# Recognizing a phage head-tail adaptor with a nanobody

How does a protein grip a surface where carboxylates lie beside nonpolar side chains and exposed backbone? Charged and polar groups give up water readily only when offered a partner, while nonpolar groups need a close fit. The phage head-tail adaptor from Clostridium poses both problems to a nanobody, at a site built from strands and loops. Every structure described here, and every gain, loss or lack of effect, is a computational estimate rather than a measurement.

Target sequence: MPRVDNFKIQAHEFRAPIEIQRADIEDDEDNIPTYSNWQTLLKTKARVKTNKDDEEAMLQGEGDIIIKTFTIRARKDITIRKSDRIVYKNKIFDIKSVEDVQEKGIFIVIKGEYRGLDINEYSD

Starting nanobody: EVQLVESGGGLVQAGGSLGLSCSASGLIFGPYSNGWYRQAPGKQREFVARILPNGDTYYADTVKGRFTISRDNAKNTVYLQMNSLKPEDTAVYYCSSKLSLSNTYWGQGTLVTVSS

Predicted structure:
Amino acid sequence: MPRVDNFKIQAHEFRAPIEIQRADIEDDEDNIPTYSNWQTLLKTKARVKTNKDDEEAMLQGEGDIIIKTFTIRARKDITIRKSDRIVYKNKIFDIKSVEDVQEKGIFIVIKGEYRGLDINEYSD
Amino acid sequence: EVQLVESGGGLVQAGGSLGLSCSASGLIFGPYSNGWYRQAPGKQREFVARILPNGDTYYADTVKGRFTISRDNAKNTVYLQMNSLKPEDTAVYYCSSKLSLSNTYWGQGTLVTVSS
């Protein structure tokens, strides 16, 4: 079974700086909970690719939607959640999926979606 | 550019039902808190309902048991099902997406009129 080509990742491919962020849950001015206060969970280097399997989302006419696959080395001290987000090149990518490659705890593949929201457009 | 657009408003008889929807461009709803507010003529805008990213929901006491907020992340759409409508529910209904404590996007609103 030729699985080598699908999971062959060289050390030099982990070069794109990304930031993974996690929000707090806090009450707002109406005393109703909301997600807020996005904080850095992890700054790391990733391999970043556009995944062909995401072509269907792009074909639905969303020309400002960018889908990227981020591959990072796994961290035993951190579990990434779908409710987290990725900042890459000042663009906010919403996490669609998180996968442990071959369930070996070595590489994590994260599918992220950008819909036009940049980090500099927020104030906290 | 972020835009939120409400639809489904209209005239309905007291005791009836109406479903509102809200769609967005430039924003994915799923990671944020989404909600509905309403404003009757001459009154301040008031909270109606909110759904958090984890799926938890919150309602104003005046609508609890009659209104249901939901979200379809695949369609990037937030809904408000309004049952057992009363004349006091007459208002412009606004969709919201709350990205942080200080950053909220609003729709233009959709008018709901409940006649007796």

Numbering is sequential along each chain and follows no antibody scheme. All three of the nanobody's binding loops (CDR1, CDR2 and CDR3) meet the target, as do its framework residues Tyr37 and Phe47. Substitutions are always in the nanobody. Each mutant is built from and compared with the reference, the best design up to that point.

## Mutant 1

Arg50 to His alters a CDR2 residue that forms a salt bridge with target Asp28, rests against Ile32 and hydrogen bonds to the backbone of Ile32 and Pro33. The substitution is predicted to be deleterious, and the starting design remains the reference. No reliable binding geometry emerges. Histidine, shorter and mostly uncharged, probably cannot serve both carboxylate and backbone.

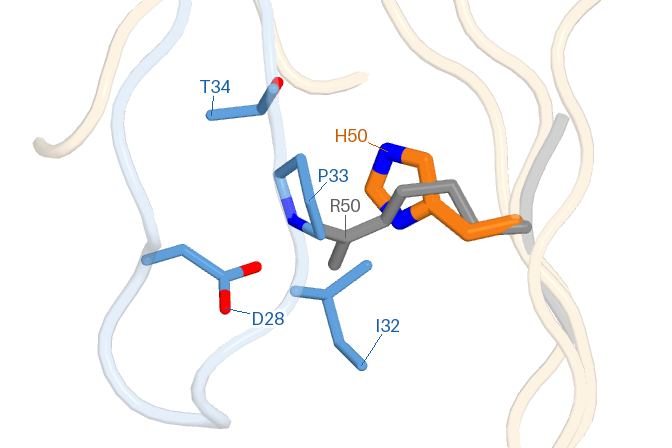
Arg50 to His, with the old side chain gray, the new one orange and target Asp28, Ile32, Pro33 and Thr34 blue. Dashes in these pictures mark polar contacts in a single prediction; the discussion ignores those that don't recur across predictions.

## Mutant 2

Phe29 to Gln in CDR1 accompanies Leu52 to Tyr in CDR2. Phe29 has no persistent partner, while Leu52 lies against target Pro33 and Tyr35.

The pair is predicted to be beneficial, and this mutant becomes the reference. The nanobody shifts: Tyr52 packs against target Pro33 and hydrogen bonds to its backbone, while Gln29 grazes target Leu117 and Glu121. Nanobody Arg50 gains a hydrogen bond to target Thr34 as Ser33 loses one. The new bonds may explain the gain, but neither substitution can be credited alone.

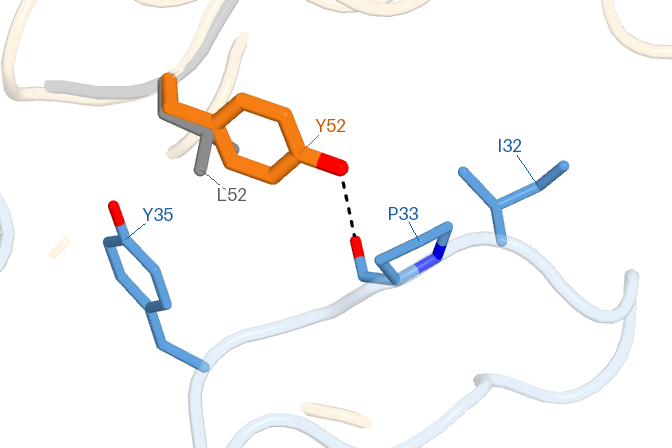
Leu52 to Tyr near target Ile32, Pro33 and Tyr35, with the old binder laid onto the new pose.

## Mutant 3

Gln29 to Trp, Gly30 to Asp, Tyr52 to Trp and Leu101 to Trp span all three loops. Gln29 and Gly30 make little or no contact, Tyr52 holds target Pro33, and Leu101 covers target Glu26, Asp28, Thr34 and Ser36. The set is predicted to be strongly deleterious and is discarded. The complex cannot be modelled with confidence; three indole rings may be too much bulk to accommodate.

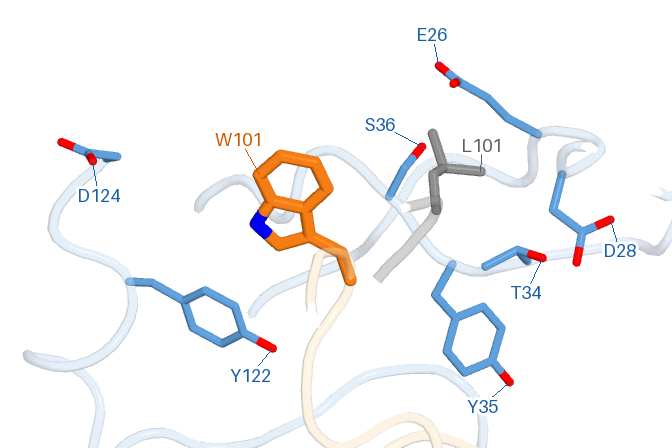
Leu101 to Trp, laid onto the earlier pose, among target residues including Glu26, Asp28, Thr34 and Ser36.

## Mutant 4

Gly30 to Ser joins three CDR2 substitutions: Arg50 to Asn, Gly55 to Ile and Tyr58 to Phe. The glycines offer little contact, whereas Arg50 pairs with target Asp28 and Tyr58 leans on target Ile32 and Pro33. The predicted effect is strongly deleterious, so the reference stands. No dependable pose is found. Losing the arginine is a plausible cause, given mutant 1, although the other changes may contribute.

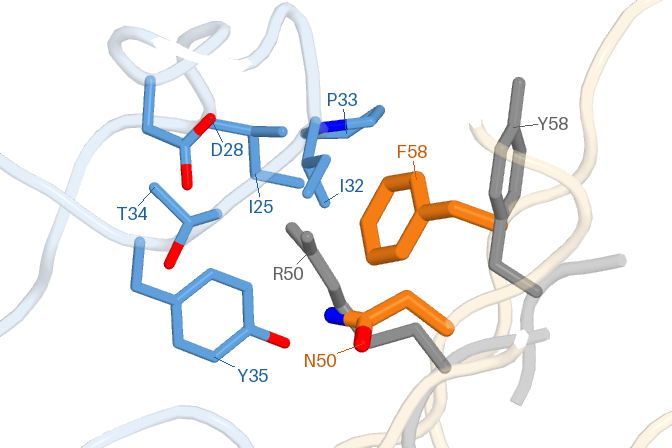
Arg50 to Asn and Tyr58 to Phe beside target Ile25, Asp28 and Ile32 through Tyr35.

## Mutant 5

This mutant combines Gln29 to Leu, Ser33 to Gly, Tyr52 to Leu and Leu99 to Ile. Of the old residues, only Tyr52 has a firm contact, with target Pro33. Gln29 skims target Leu117 and Glu121, Leu99 skims target Tyr122, and Ser33 has no regular partner.

Together they are predicted to be beneficial, and all four are carried forward. The pose moves again. Leu52 now lies across target Ile25, Pro33, Thr34 and Tyr35, and Ile99 meets target Tyr122. The CDR1 backbone gains hydrogen bonds from Ile28, Leu29 and Pro31 to target Tyr122, Arg115 and Trp38, respectively. Gly33, just touching target Thr34, may give the loop room to settle, though its role is not isolated here.

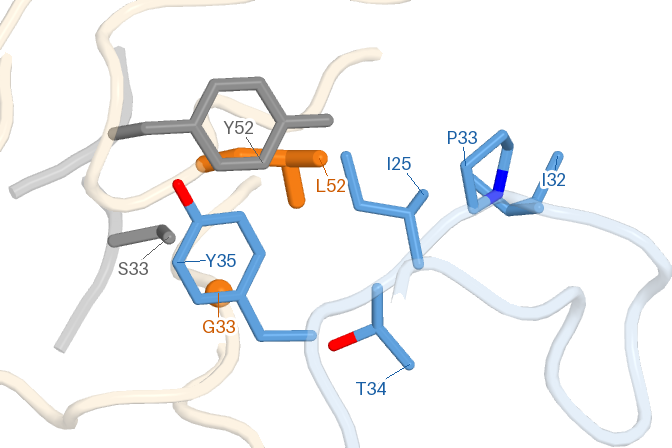
Tyr52 to Leu and Ser33 to Gly with target Ile25 and Ile32 through Tyr35.

## Mutant 6

Tyr58 to Asn comes with Ile99 to Pro, Leu101 to Arg and Asn103 to Asp in CDR3. Tyr58 contacts target Pro33, Ile99 target Tyr122, and Leu101 target Glu26 and Asp28; Asn103 has no stable contact. Predicted to be strongly deleterious, the combination is dropped. It yields no convincing pose, despite adding a cation at a position that faced acids. Proline may distort CDR3, and lost packing may add to the cost.

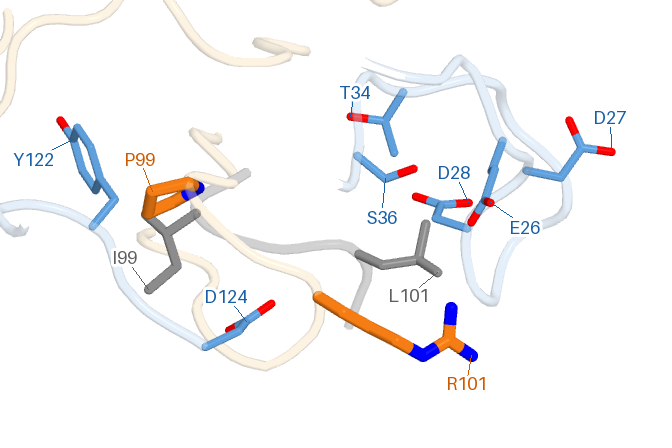
Leu101 to Arg and Ile99 to Pro, laid onto the earlier pose, near target Glu26, Asp28 and Tyr122.

## Mutant 7

Leu27 to Arg in CDR1 and Ser100 to Thr in CDR3 replace residues that rest on target Tyr122 and Asp124, respectively. The pair is predicted to be deleterious and is not kept. Arg27 forms a salt bridge with target Glu121 and Thr100 a hydrogen bond to Asp124, but the backbone of nanobody Ile28 releases target Tyr122, and CDR3 loses some packing. The new polar contacts, which compete with water, apparently do not repay these losses.

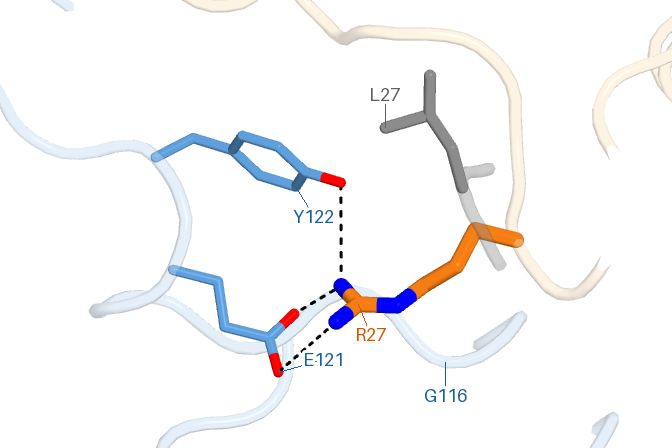
Leu27 to Arg near target Gly116, Glu121 and Tyr122, with the old binder laid onto the new pose.

## Mutant 8

Asn34 to Asp places a charge at a CDR1 position with no lasting target contact. The substitution is predicted to be beneficial and enters the reference. Asp34 has no lasting partner on the target either, so the contacts do not explain the gain.

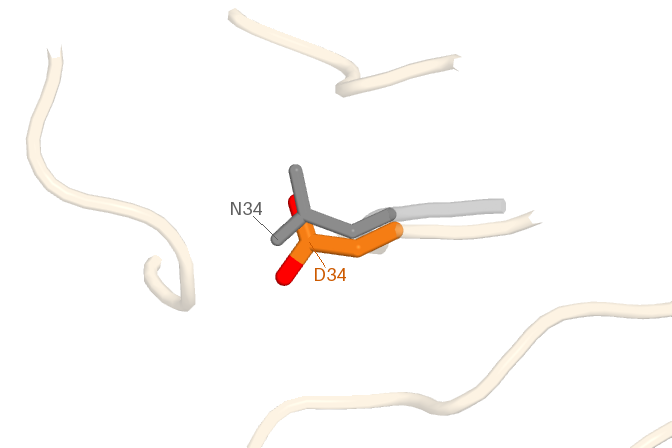
Asn34 to Asp, with no target residue close enough to be drawn.

## Mutant 9

Ile28 to Arg changes a CDR1 residue that packs against target Arg115 and Leu117 and bonds through its backbone to Tyr122. The change is predicted to be deleterious, and isoleucine stays. Arg28 touches target Gly116 and hydrogen bonds to the backbone of Arg115, but brings two positive charges together. Repulsion and the loss of the isoleucine's contacts probably outweigh the new bond.

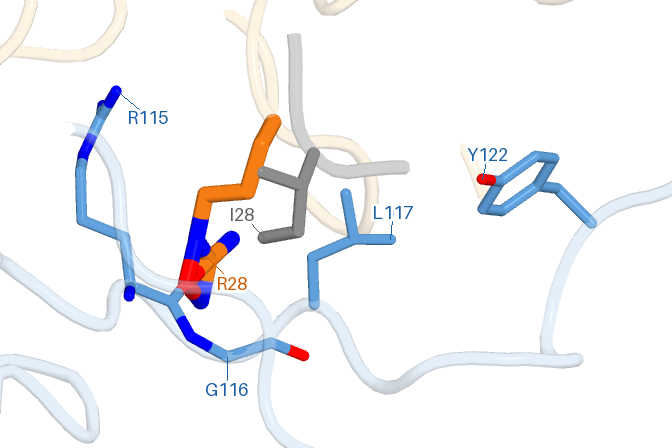
Ile28 to Arg with target Arg115, Gly116, Leu117 and Tyr122.

## Mutant 10

Asn54 to Met affects a CDR2 residue that rests on target Tyr35 and makes a backbone hydrogen bond to it. The substitution is predicted to be neutral, leaving the reference unchanged. Met54 reaches target Lys82 and Ser83 instead, while nanobody Leu52 loses some packing. One set of contacts seems to be traded for another of similar worth.

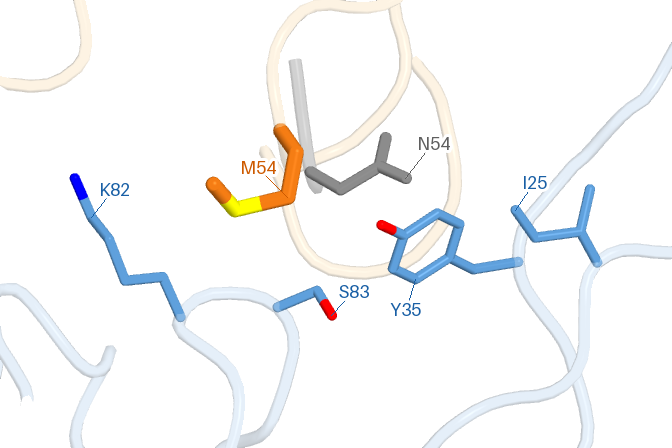
Asn54 to Met with target Ile25, Tyr35, Lys82 and Ser83.

## Mutant 11

Tyr32 to Leu exchanges a CDR1 ring that lies against target Tyr35, Ser36 and Trp38, at a position whose backbone bonds to target Thr34 and Tyr35. A deleterious effect is predicted, and tyrosine is retained. Leucine preserves the backbone bonds and the Tyr35 contact but misses Ser36 and Trp38, which suggests that the breadth of the ring matters.

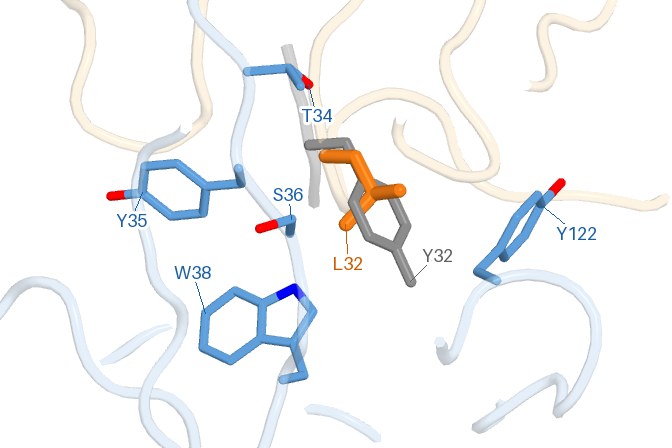
Tyr32 to Leu with target Thr34, Tyr35, Ser36, Trp38 and Tyr122.

## Mutant 12

Leu52 to Phe is paired with Leu101 to Thr. The first leucine covers target Ile25 and Pro33 through Tyr35, the second target Glu26, Asp28 and Ser36. This mutant is predicted to be deleterious and is set aside. Phe52 misses Ile25, Thr101 makes only glancing contacts, and nanobody Arg50 and Asn54 lose hydrogen bonds to target Ile32 and Tyr35, respectively. The ring may displace its CDR2 neighbors, and threonine may be too short.

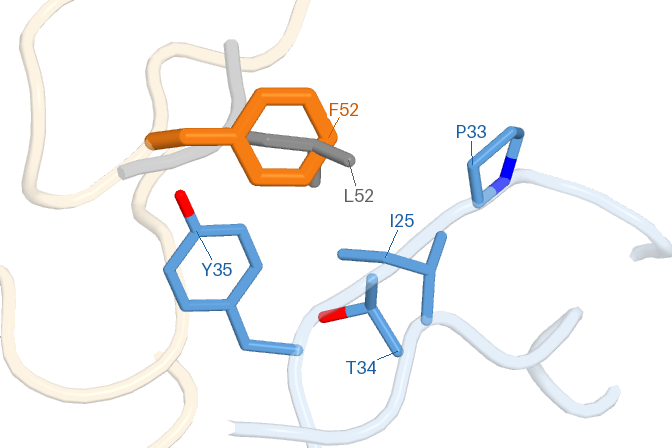
Leu52 to Phe with target Ile25, Pro33, Thr34 and Tyr35.

## Mutant 13

The substitutions are Leu27 to Arg, Ile28 to Phe, Ile99 to Leu and Thr104 to Asn. The first three old residues meet target Tyr122, Ile99 now only lightly, and Ile28 also touches target Arg115 and Leu117. Thr104 has no regular partner.

The group is predicted to be deleterious, and the reference holds. Arg27 again pairs with target Glu121, and Phe28 lies on target Gly116 and Leu117. None of the four positions now engages Tyr122, a likely source of the penalty.

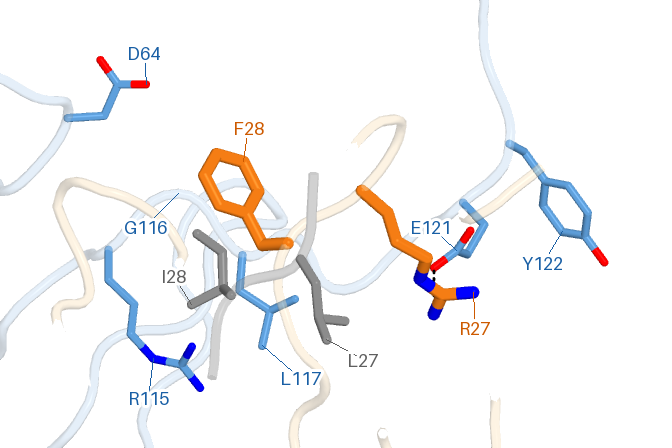
Ile28 to Phe and Leu27 to Arg among target residues including Arg115, Leu117, Glu121 and Tyr122.

## Mutant 14

Leu29 to Gln is combined with Arg50 to Asn. The Leu29 backbone bonds to target Arg115, and Arg50 engages target Asp28, Ile32 and Pro33. The pair is predicted to be strongly deleterious, and neither is adopted. No trustworthy pose results. Since an earlier reference accommodates Gln29, suspicion falls mainly on Asn50, which lacks arginine's reach and charge.

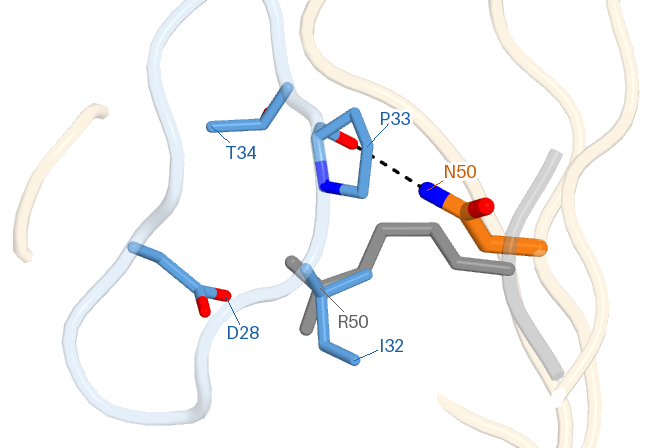
Arg50 to Asn with target Asp28, Ile32, Pro33 and Thr34.

## Mutant 15

Gly30 to Asp adds a carboxylate where CDR1 brushes target Arg115. It is predicted to be deleterious, so glycine remains. Asp30 forms no salt bridge or other persistent contact. The contacts explain little here; the loop may need glycine's conformational freedom.

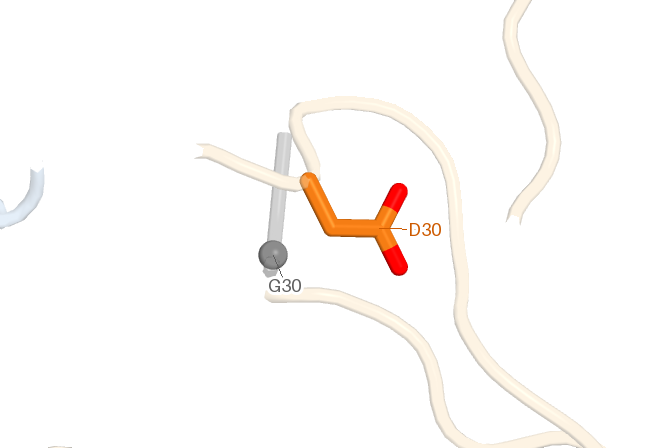
Gly30 to Asp, with the old binder laid onto the new pose and no target residue near enough to be drawn.

## Mutant 16

Leu27 to Asn, Gly30 to Ile, Arg50 to Gln and Asn54 to Phe alter residues whose target partners include Tyr122, Arg115, Asp28 and Tyr35, respectively. The outcome is predicted to be strongly deleterious, and the reference is kept. The nanobody cannot be placed with confidence, as in the other mutants lacking Arg50, although any of the four changes could contribute.

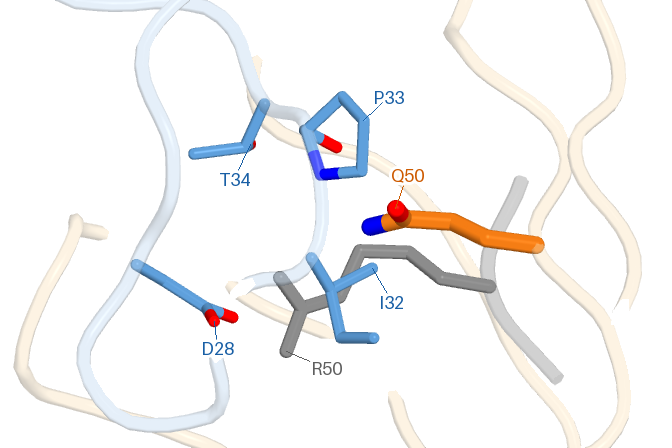
Arg50 to Gln with target Asp28, Ile32, Pro33 and Thr34.

## Mutant 17

Gly33 to Ser and Asp34 to Asn restore two starting residues. Gly33 only grazes target Thr34, and Asp34 has no stable contact. The reversion is predicted to be strongly deleterious and is rejected. Ser33 hydrogen bonds to Thr34, but the pose shifts and nanobody Ile28 loses target Arg115, Leu117 and Tyr122. The penalty exceeds the gain from Asp34 in mutant 8, suggesting that serine adds a cost, perhaps by unseating CDR1.

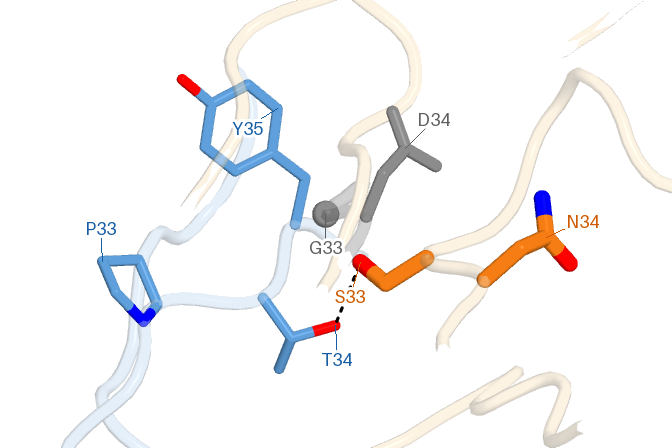
Gly33 to Ser and Asp34 to Asn with target Pro33, Thr34 and Tyr35.

## Mutant 18

Pro53 to Thr alters a CDR2 contact with target Tyr35, and Leu101 to Phe enlarges the residue over target Glu26, Asp28 and Ser36. The two are predicted to be deleterious together and are not retained. Thr53 keeps the Tyr35 contact, and Phe101 adds target Asp27 and Thr34, so lost contacts are not the explanation. Losing proline's rigidity or shielding carboxylates from water might be responsible.

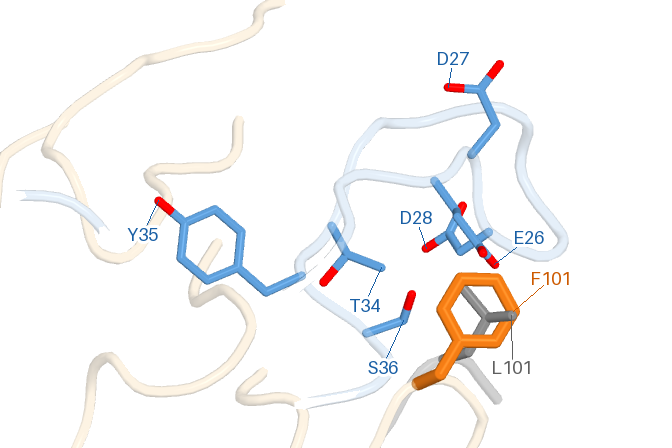
Leu101 to Phe with target Glu26 through Asp28 and Thr34 through Ser36.

## What the target asks of a binder

The best design overall is mutant 8, which differs from the start by Phe29 to Leu, Ser33 to Gly, Asn34 to Asp and Leu99 to Ile. It is predicted to be far better than the starting nanobody, and its interface is modelled with moderate confidence.

Final nanobody: EVQLVESGGGLVQAGGSLGLSCSASGLILGPYGDGWYRQAPGKQREFVARILPNGDTYYADTVKGRFTISRDNAKNTVYLQMNSLKPEDTAVYYCSSKISLSNTYWGQGTLVTVSS

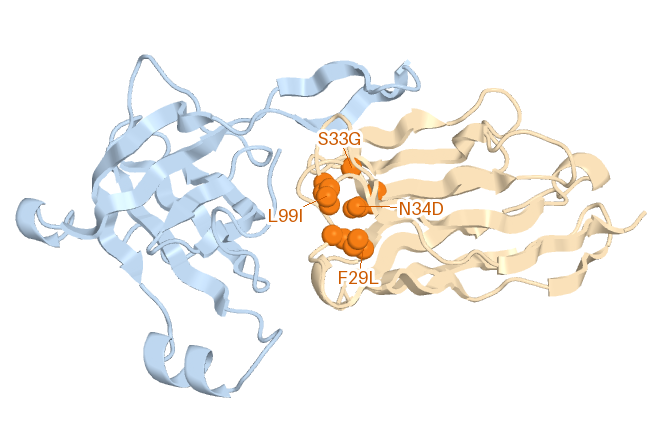
The final complex, with the target pale blue, the binder pale orange and side chains that differ from the start as orange spheres.

The predictions favor a long cation at nanobody position 50, where arginine joins target Asp28 to the backbone of Ile32 and Pro33. Nanobody Lys98, never varied, also pairs with target Asp28 and Glu29. Along the target strand from Ile32 to Ser36, the favored partners are a broad aromatic residue, Tyr32, and moderately sized aliphatic ones, Leu52 and Leu101, although the evidence for both leucines comes from combined substitutions.

In CDR1, the predictions favor nonpolar Leu27 and Ile28 against target Tyr122 and Leu117, with the loop's backbone supplying hydrogen bonds. They also favor glycine at positions 30 and 33 and, for reasons the contacts leave open, Asp34.

They weigh against replacing Arg50, placing a cation beside target Arg115, or adding several bulky rings at once. On this surface, a new salt bridge or hydrogen bond is not expected to help if it pulls CDR1 away from its existing partners.